Scientist: The target is a DUF2383 domain-containing protein from Dinghuibacter, possibly just one domain of it. The site is mostly helical, with a loop alongside, and the binder is a 72-residue minibinder.

Target sequence: MSSTANTQITAILESLIRTNDQRIRWYEKAITQLKPEDRDLVGVFESNLRRSQEHNEFLNEEIKDLDDESLVQQALREERPEGSPKFTGQNRHAVLMNCEVSETATQLAYQKALNNPQLPGYIKELLGEQREELEKMRRRIMALKTTAL

Starting binder: QSEIDALILFFGSDPSKEDYEYYISYFASLLESESSSDSDSDSDSDSEEVIKFAQEMLEILQDMLQELEAQQ

The two are predicted to dock like this:
Amino acid sequence: MSSTANTQITAILESLIRTNDQRIRWYEKAITQLKPEDRDLVGVFESNLRRSQEHNEFLNEEIKDLDDESLVQQALREERPEGSPKFTGQNRHAVLMNCEVSETATQLAYQKALNNPQLPGYIKELLGEQREELEKMRRRIMALKTTAL
Amino acid sequence: QSEIDALILFFGSDPSKEDYEYYISYFASLLESESSSDSDSDSDSDSEEVIKFAQEMLEILQDMLQELEAQQ
């Protein structure tokens, strides 16, 4: 009878995994569209991408721990969306604006998850740490956009 | 299926002017609703963070719409 809370918590973590997967895909695409003169951004984008991969490793471990308690939860990962945007002709500023949208949407997703009052304290701490790391990365993207005149 | 998840997938399409206007309106309405109910809750740092990010998203979307119109 208590599996309803674990099911809700697992759904929240799975939603954040999907958000992070979309963030990873956007950085992969951003890297492929950078002009040679903008290659200074590659390291930043790769670092941001890897951080989401690491975040998802921790989220998946938490789902596995909840799965041990529930035994009924099987979440199929949805296939990644196939559509890919055409950034052909995109300059540095436009690429950074698109990344900023993704970063800000990721913050909204994390903050809405953190606002759930049923989160156990240890999950709230994990998500809070991930959100703070993401905020640092988002502010770096914003700073790069501001200096890209 | 929140509007936030839909926005993240927004990158995967060629957004039109109408798409930008839709999301601008969505976040403007969200901000108006959050501002109207802001005074009575005791732990409102959660609401403040959502308001902060929604404001910044609105600014980004408006900038992107201006860039789209300038490239005509």
């Amino acid at each position: 009878m208590s599996s309803t809370a674990n099911t809700q918590i697992t759904a929240i973590l799975e939603s954040l995994i999907r958000t992070n997967d979309q963030r990873i895909r956007w950085y992969e695409k951003a890297i492929t569209q950078l002009k040679p003169e903008d290659r200074d951004l590659v390291g930043v984008f790769e670092s941001n991408l890897r951080r989401s991969q690491e975040h998802n490793e921790f989220l998946n471990e938490e789902i596995k721990d909840l799965d041990d308690e529930s035994l009924v939860q099987q979440a199929l990962r949805e296939e990644r969306p196939e559509g890919s945007p055409k950034f052909t002709g995109q300059n540095r500023h436009a690429v950074l604006m698109n990344c900023e949208v993704s970063e800000t949407a990721t913050q909204l997703a994390y903050q809405k998850a953190l606002n759930n009052p049923q989160l156990p304290g240890y999950i709230k701490e994990l998500l809070g740490e991930q959100r703070e790391e993401l905020e640092k990365m988002r502010r770096r993207i914003m700073a790069l956009k501001t200096t890209a005149l | 299926q929140s509007e936030i998840d839909a926005l993240i997938l927004f990158f995967g399409s060629d957004p039109s002017k109408e798409d930008y206007e839709y999301y601008i309106s969505y976040f403007a309405s969200l901000l108006e609703s959050e501002s109207s109910s802001d005074s009575d809750s005791d732990s409102d740092s959660d609401s403040e963070e959502v308001i902060k990010f929604a404001q910044e998203m609105l600014e980004i979307l408006q900038d992107m719409l201006q860039e789209l119109e300038a490239q005509q």

Colleague: All structures and binding outcomes here are computed, not measured. Substitutions are in the binder, and the partners they touch are the target's. Each design is compared with the parent, the best so far.

Scientist: Take Leu7Ile, Phe11Leu, Gly12Ala and Asp46Ser. In helix 1, Leu7 grazes Ala105, Phe11 rests on Trp26, Asn98 and Val101, and Gly12 skims Trp26, Ser84 and Pro85. In helix 3, Asp46 meets Asn115. Would these raise or lower predicted binding?

Colleague: Lower it, most likely. Leu11 loses Asn98, Ser46 only brushes Asn115, Ile7 grazes Val101, and Ala12 lies along target residues 83 to 86. Thinner packing may contribute, but no substitution is isolated.

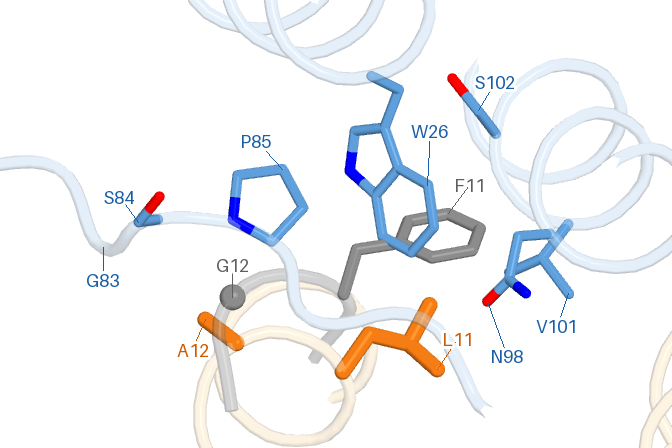
Phe11Leu and Gly12Ala near Trp26, Pro85 and Val101, with old side chains gray, new ones orange and target residues blue. Here and below, any dashes link polar atoms that lie close in one sampled model; the discussion ignores those that don't recur across predictions.

Scientist: Next come Phe11Pro, Asp14Thr, Asp46His and Met57Phe. Loop residue Asp14 grazes Lys86, and Met57 in helix 3 contacts Val101, Thr104 and Ala105. Is the association less stable?

Colleague: Yes, far less in the prediction, with no reliable pose. Proline could disrupt helix 1, and a rigid ring may not fit where flexible methionine does.

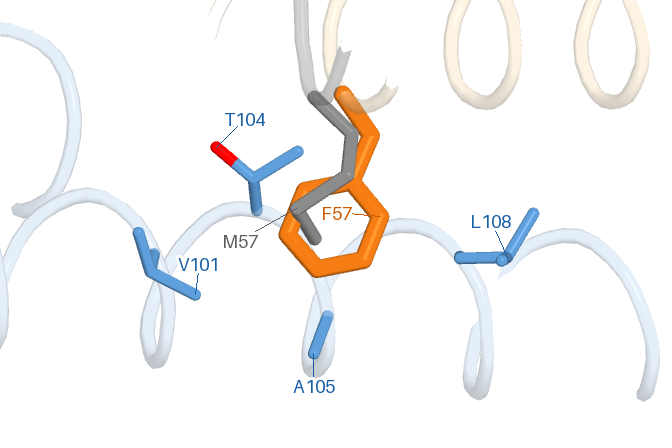
Met57Phe beside Val101, Thr104 and Ala105.

Scientist: And Gly12Tyr with Asp63Tyr? Gly12 lies by Trp26, and Asp63 in helix 3 just reaches Met97. Better, worse or a tie?

Colleague: Far worse, as modelled, and the binder cannot be placed with confidence. Tyrosine may need more room than the glycine site offers.

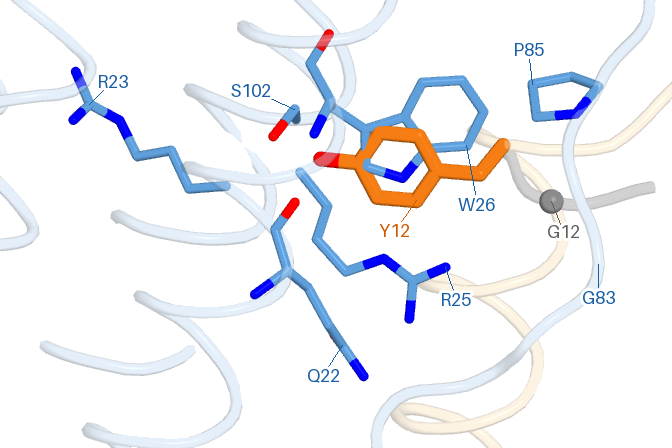
Gly12Tyr laid onto the parent's pose, near Gln22, Trp26 and Pro85.

Scientist: Helix 3 takes Glu49Leu, Phe53Leu, Glu56Met and Met57Phe. Glu49 contacts Gln111, Phe53 covers Thr104, Gln107, Leu108, Glu135 and Arg138, and Glu56 forms a salt bridge with Arg138. Could this boost binding?

Colleague: No, predicted binding falls sharply, leaving no trustworthy pose. Methionine cannot form that salt bridge, and Met57Phe again appears in a large drop, so both are suspects.

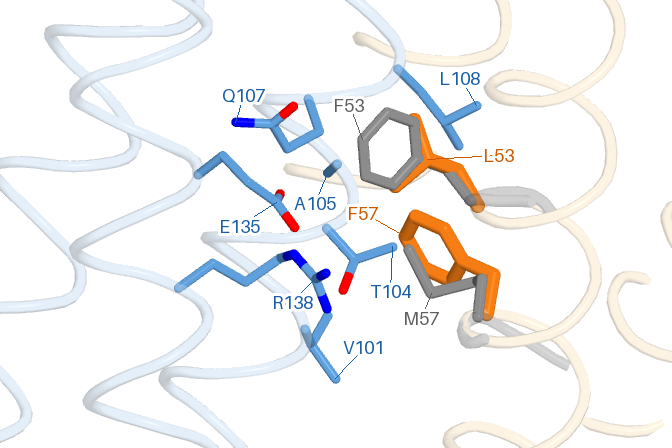
Phe53Leu and Met57Phe near Thr104, Leu108 and Arg138.

Scientist: Consider Ile8Phe, Ser13Asn, Ile60Leu and Glu67Ile. Ile8 in helix 1 touches Thr19, Gln22 and Ala105, while loop residue Ser13 has no steady partner. In helix 3, Ile60 meets Glu100 and Val101, and Glu67 meets Met97. Which way should binding move?

Colleague: Up, by the prediction, so this becomes the parent. Phe8 adds Trp26 and Ser102, plus a backbone hydrogen bond to Trp26. Asn13 brushes Lys29, Leu60 and Ile67 keep their partners, and binder Asp5 gains a salt bridge with Arg18. The ring plausibly fills its hollow better, and isoleucine suits nonpolar Met97, but the credit is shared.

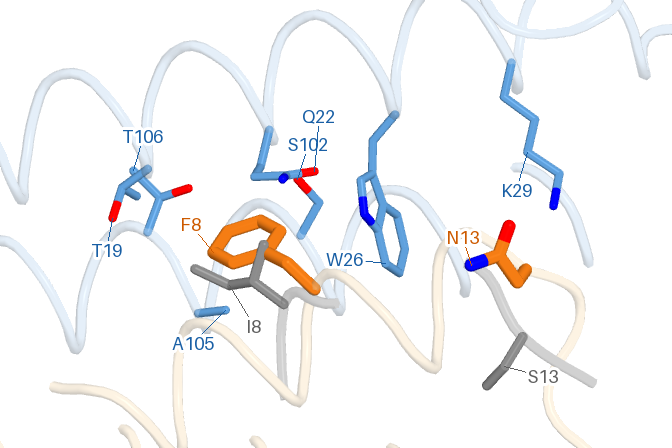
Ile8Phe and Ser13Asn near Gln22, Trp26 and Lys29.

Scientist: What about Ile4Lys and Met64Leu? Ile4 in helix 1 sits on Leu108 and Ala109, and Met64 in helix 3 spans Met97, Asn98 and Val101. Do they destabilize the complex?

Colleague: Yes, the modelled complex is less stable. Lys4 finds no lasting contact and Leu64 keeps only Met97. The pose shifts, separating binder Phe8 from Trp26 and Asp5 from Arg18. A charge probably suits the nonpolar patch poorly, and leucine lacks methionine's reach.

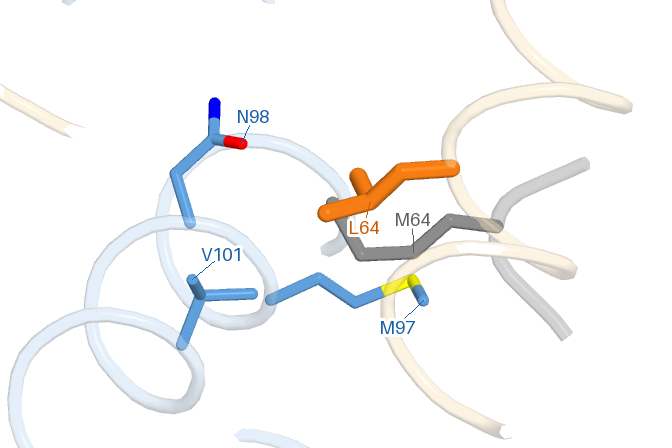
Met64Leu beside Met97, Asn98 and Val101.

Scientist: Now Leu9Glu and Phe53Leu. Leu9 in helix 1 has no steady partner, while Phe53 still has its broad footprint. How would you tag this design?

Colleague: A predicted tie, so the parent stays. Glu9 grazes Gln22, and Leu53 holds only Gln107 and Leu108. The ring's other contacts seem dispensable.

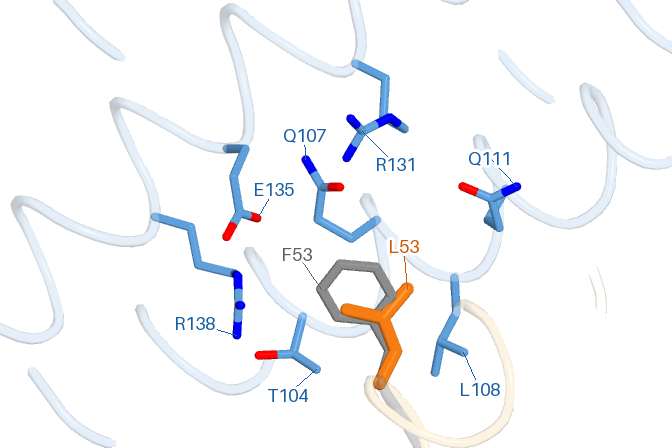
Phe53Leu near Gln107, Leu108 and Arg138.

Scientist: Could Asp14Glu with Asp46Ser strengthen binding? Asp14 now has no stable contact, and Asp46 lies against Asn115 with a backbone hydrogen bond.

Colleague: No, predicted binding stays level. Glu14 brushes Phe87, while Ser46 still contacts and hydrogen-bonds to Asn115, so a small polar residue can apparently stand in.

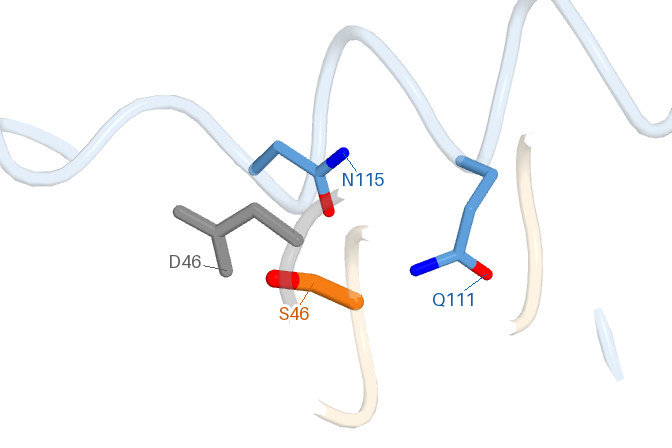
Asp46Ser beside Gln111 and Asn115.

Scientist: Next are Ile4Val and Gln71Glu. Ile4 rests on Leu108 and Ala109, and Gln71, ending helix 3, has no regular partner. Would you expect binding to rise or fall?

Colleague: It is predicted to rise, and this becomes the parent. Val4 adds Ala105, and Glu71 skims Gly89 and Gln90. Binder Gln1 gains Ser15 and Thr19, while Gly12 trades a hydrogen bond to Lys29 for a backbone pairing with Lys86. Phe8 loses its hydrogen bond to Trp26. Valine may let helix 1 settle closer while remaining nonpolar.

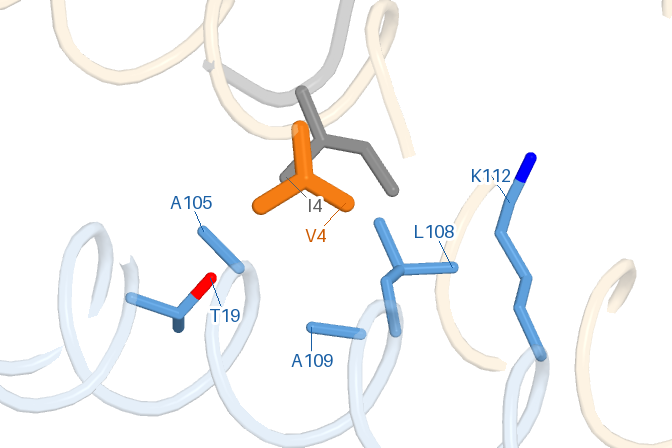
Ile4Val against Ala105, Leu108 and Ala109.

Scientist: Glu3Pro comes with Glu56Trp. Glu3 in helix 1 forms a salt bridge with Lys112, as Glu56 does with Arg138. Does the association weaken?

Colleague: Yes, greatly in the prediction, and no dependable pose emerges. Both acidic groups are gone, proline may disturb the helix, and tryptophan adds bulk. Any of these could be responsible.

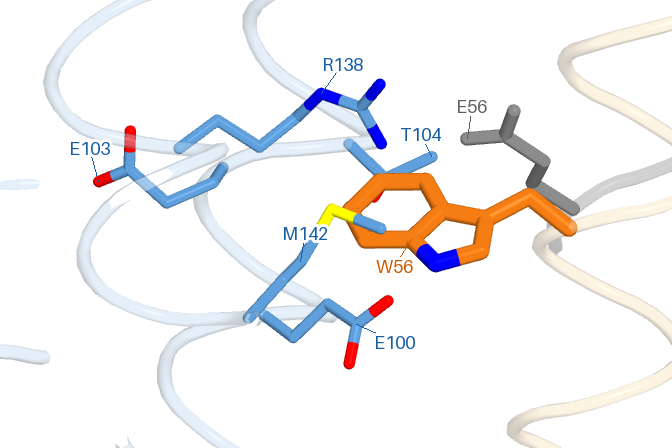
Glu56Trp laid onto the parent's pose, near Thr104 and Arg138.

Scientist: Then Asp46Asn and Glu71Asp, where Asp46 bonds to Asn115 and Glu71 lightly touches Gly89 and Gln90. Better, worse or tied?

Colleague: Worse, as computed. Asn46 still bonds to Asn115, but the shorter Asp71 has no steady contact. Elsewhere, binder Val4 loses Leu108 and Ile67 loses Thr88, while other packing is gained. The contacts give no clear cause.

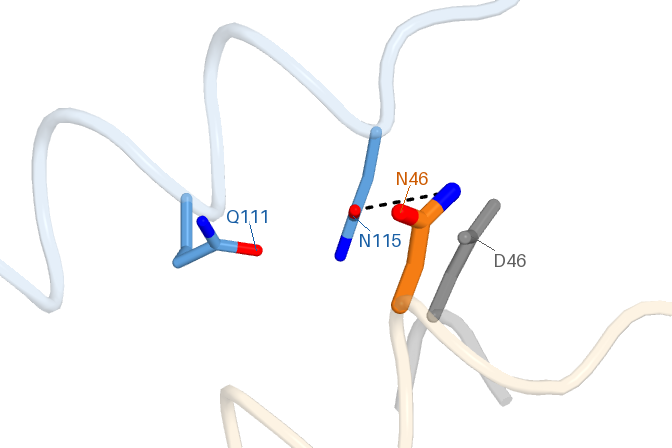
Asp46Asn beside Gln111 and Asn115.

Scientist: Might Ser47Ala with Phe53Met boost binding? Ser47 in helix 3 grazes Asn115, and Phe53 covers Thr104, Gln107, Leu108 and Arg138.

Colleague: No, the pair is predicted to reduce it. Ala47 lets go of Asn115, yet Met53 keeps all the ring's partners. Binder Gln1 loses Ser15 and Thr19, but nothing local explains that distant change.

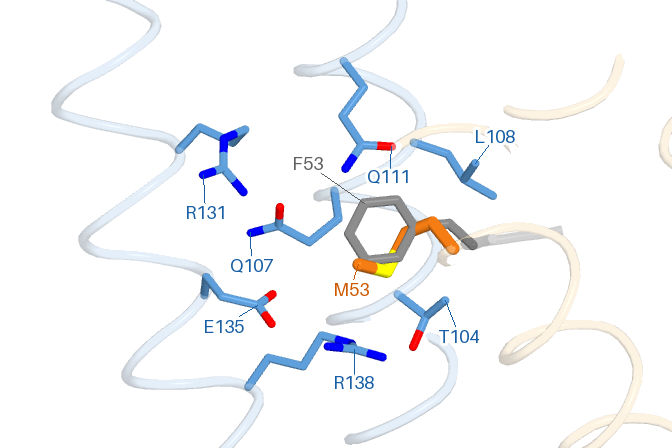
Phe53Met near Thr104, Gln107, Leu108 and Arg138.

Scientist: Take Leu9Glu and Phe53Leu on the current parent, where Leu9 has no steady partner and Phe53 has those same contacts. Do they raise or lower expected binding?

Colleague: They raise it, and this design becomes the parent. Glu9 makes no lasting contact, and Leu53 touches just Gln107 and Leu108, so the contacts do not explain the gain. Since the pair tied earlier, its effect may depend on the surrounding sequence.

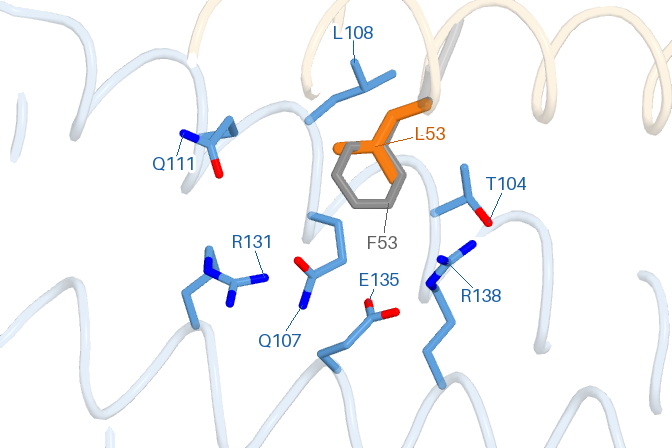
Phe53Leu beside Gln107 and Leu108.

Scientist: What of Asp5Glu and Met64Leu? Asp5 in helix 1 pairs with Arg18, and Met64 now reaches Thr88, Met97 and Asn98. Is the complex less stable?

Colleague: Yes, according to the prediction. Glu5 keeps the salt bridge and adds a hydrogen bond to Ser15, but Leu64 again holds only Met97. Binder Gln1 and Gly12 lose their hydrogen bonds to Thr19 and Lys86. Leucine's shorter reach is a plausible cause.

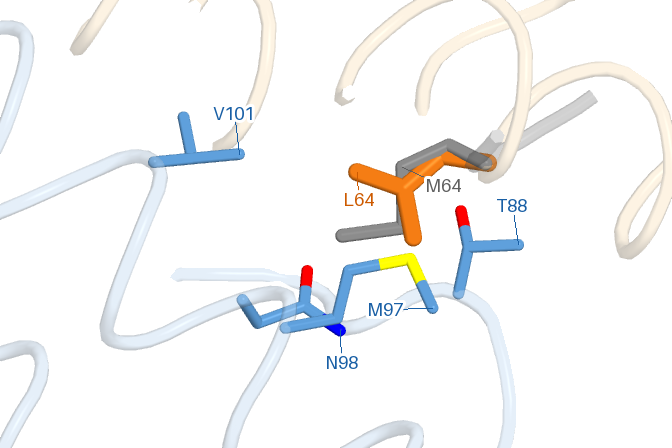
Met64Leu near Thr88, Met97 and Asn98.

Scientist: Consider Gln1Asn, Phe11Met, Leu60Ile and Leu68Val. Gln1, at the binder's tip, bonds to Ser15 and Thr19, and Phe11 contacts Trp26 and Val101. In helix 3, Leu60 meets Glu100 and Val101, and Leu68 meets Thr88. What is the verdict?

Colleague: Worse, as modelled. Asn1 bonds only to Ser15, Met11 loses Trp26, and Val68 hardly reaches Thr88, though Ile60 keeps its partners. Several small losses may add up.

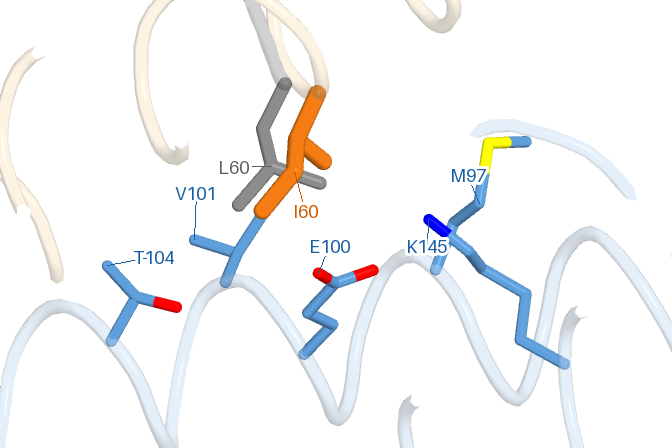
Leu60Ile beside Glu100 and Val101.

Scientist: Could Gly12Ser and Asp46Arg improve binding? Gly12 pairs backbone to backbone with Lys86, and Asp46 bonds to Asn115.

Colleague: No, computed binding drops. Ser12 loses that pairing and only brushes Pro85 and Lys86. Arg46 still touches Asn115 but loses the hydrogen bond and brings positive charge near Lys124. Crowding at the loop and charge repulsion could both contribute.

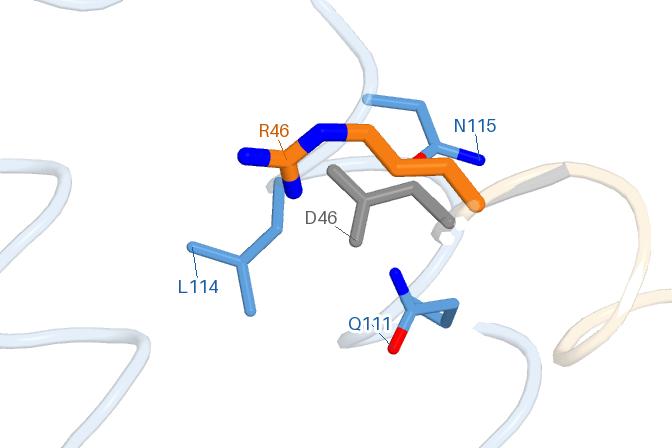
Asp46Arg near Gln111, Leu114 and Asn115.

Scientist: And Asp5Glu with Phe11Leu? Asp5 pairs with Arg18, and Phe11 rests on Trp26 and Val101. Is binding expected to go up or down?

Colleague: Neither; the prediction is about unchanged, so the parent stays. Glu5 keeps Arg18 and bonds to Ser15, while Leu11 keeps Trp26 but loses Val101. Gains and losses may cancel. Both substitutions evidently can be tolerated, which points more toward Met64Leu in the earlier Asp5Glu design.

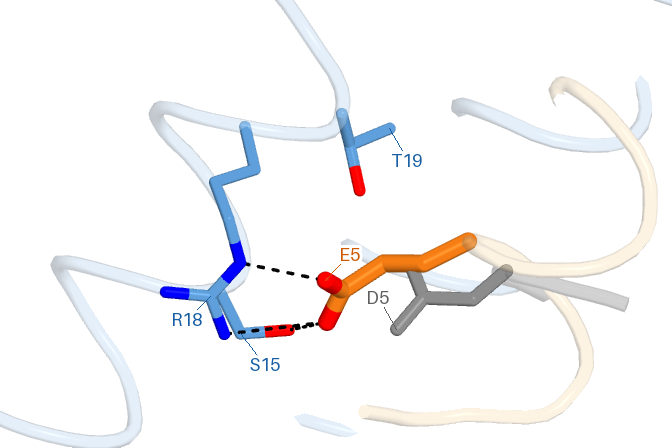
Asp5Glu near Ser15, Arg18 and Thr19.

Scientist: Which design is best overall?

Colleague: The one carrying Ile4Val, Ile8Phe, Leu9Glu, Ser13Asn, Phe53Leu, Ile60Leu, Glu67Ile and Gln71Glu. It is predicted to bind far better than the start, with a confidently modelled interface.

Final binder: QSEVDALFEFFGNDPSKEDYEYYISYFASLLESESSSDSDSDSDSDSEEVIKLAQEMLELLQDMLQILEAEQ

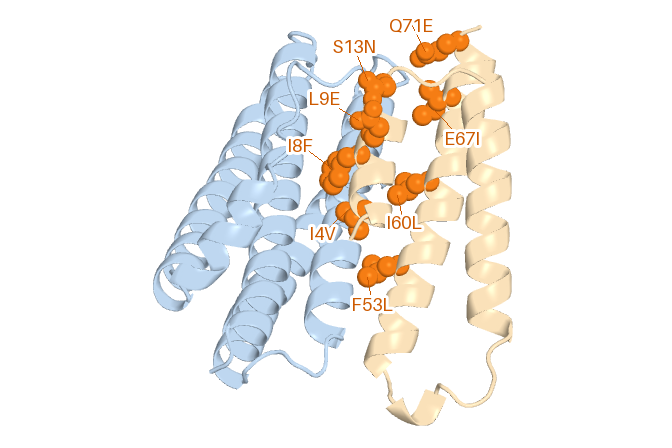
The final complex, with the target pale blue, the binder pale orange and side chains that differ from the start as orange spheres.

Scientist: So what does this target want from a binder?

Colleague: The predictions favor two helices with fitted nonpolar faces. In helix 1, that means compact Val4 against Ala105, Leu108 and Ala109, aromatic Phe8 between Thr19, Trp26 and Ala105, and Phe11 on Trp26 and Val101, where leucine can be tolerated. Gly12 lets the backbone meet Lys86. In helix 3, they favor Leu53 on Leu108, flexible Met57 on Thr104 and Ala105, Leu60 on Val101, and long Met64 with Ile67 around Met97.

At the edges, they favor acidic binder residues at 3, 5 and 56, facing Lys112, Arg18 and Arg138, and small polar residues at 46, beside Asn115. They disfavor helix prolines, lysine at 4, any side chain tried at 12, arginine at 46, losing the acid at 56, phenylalanine at 57 and leucine at 64. Every design combines substitutions, so each preference remains an inference.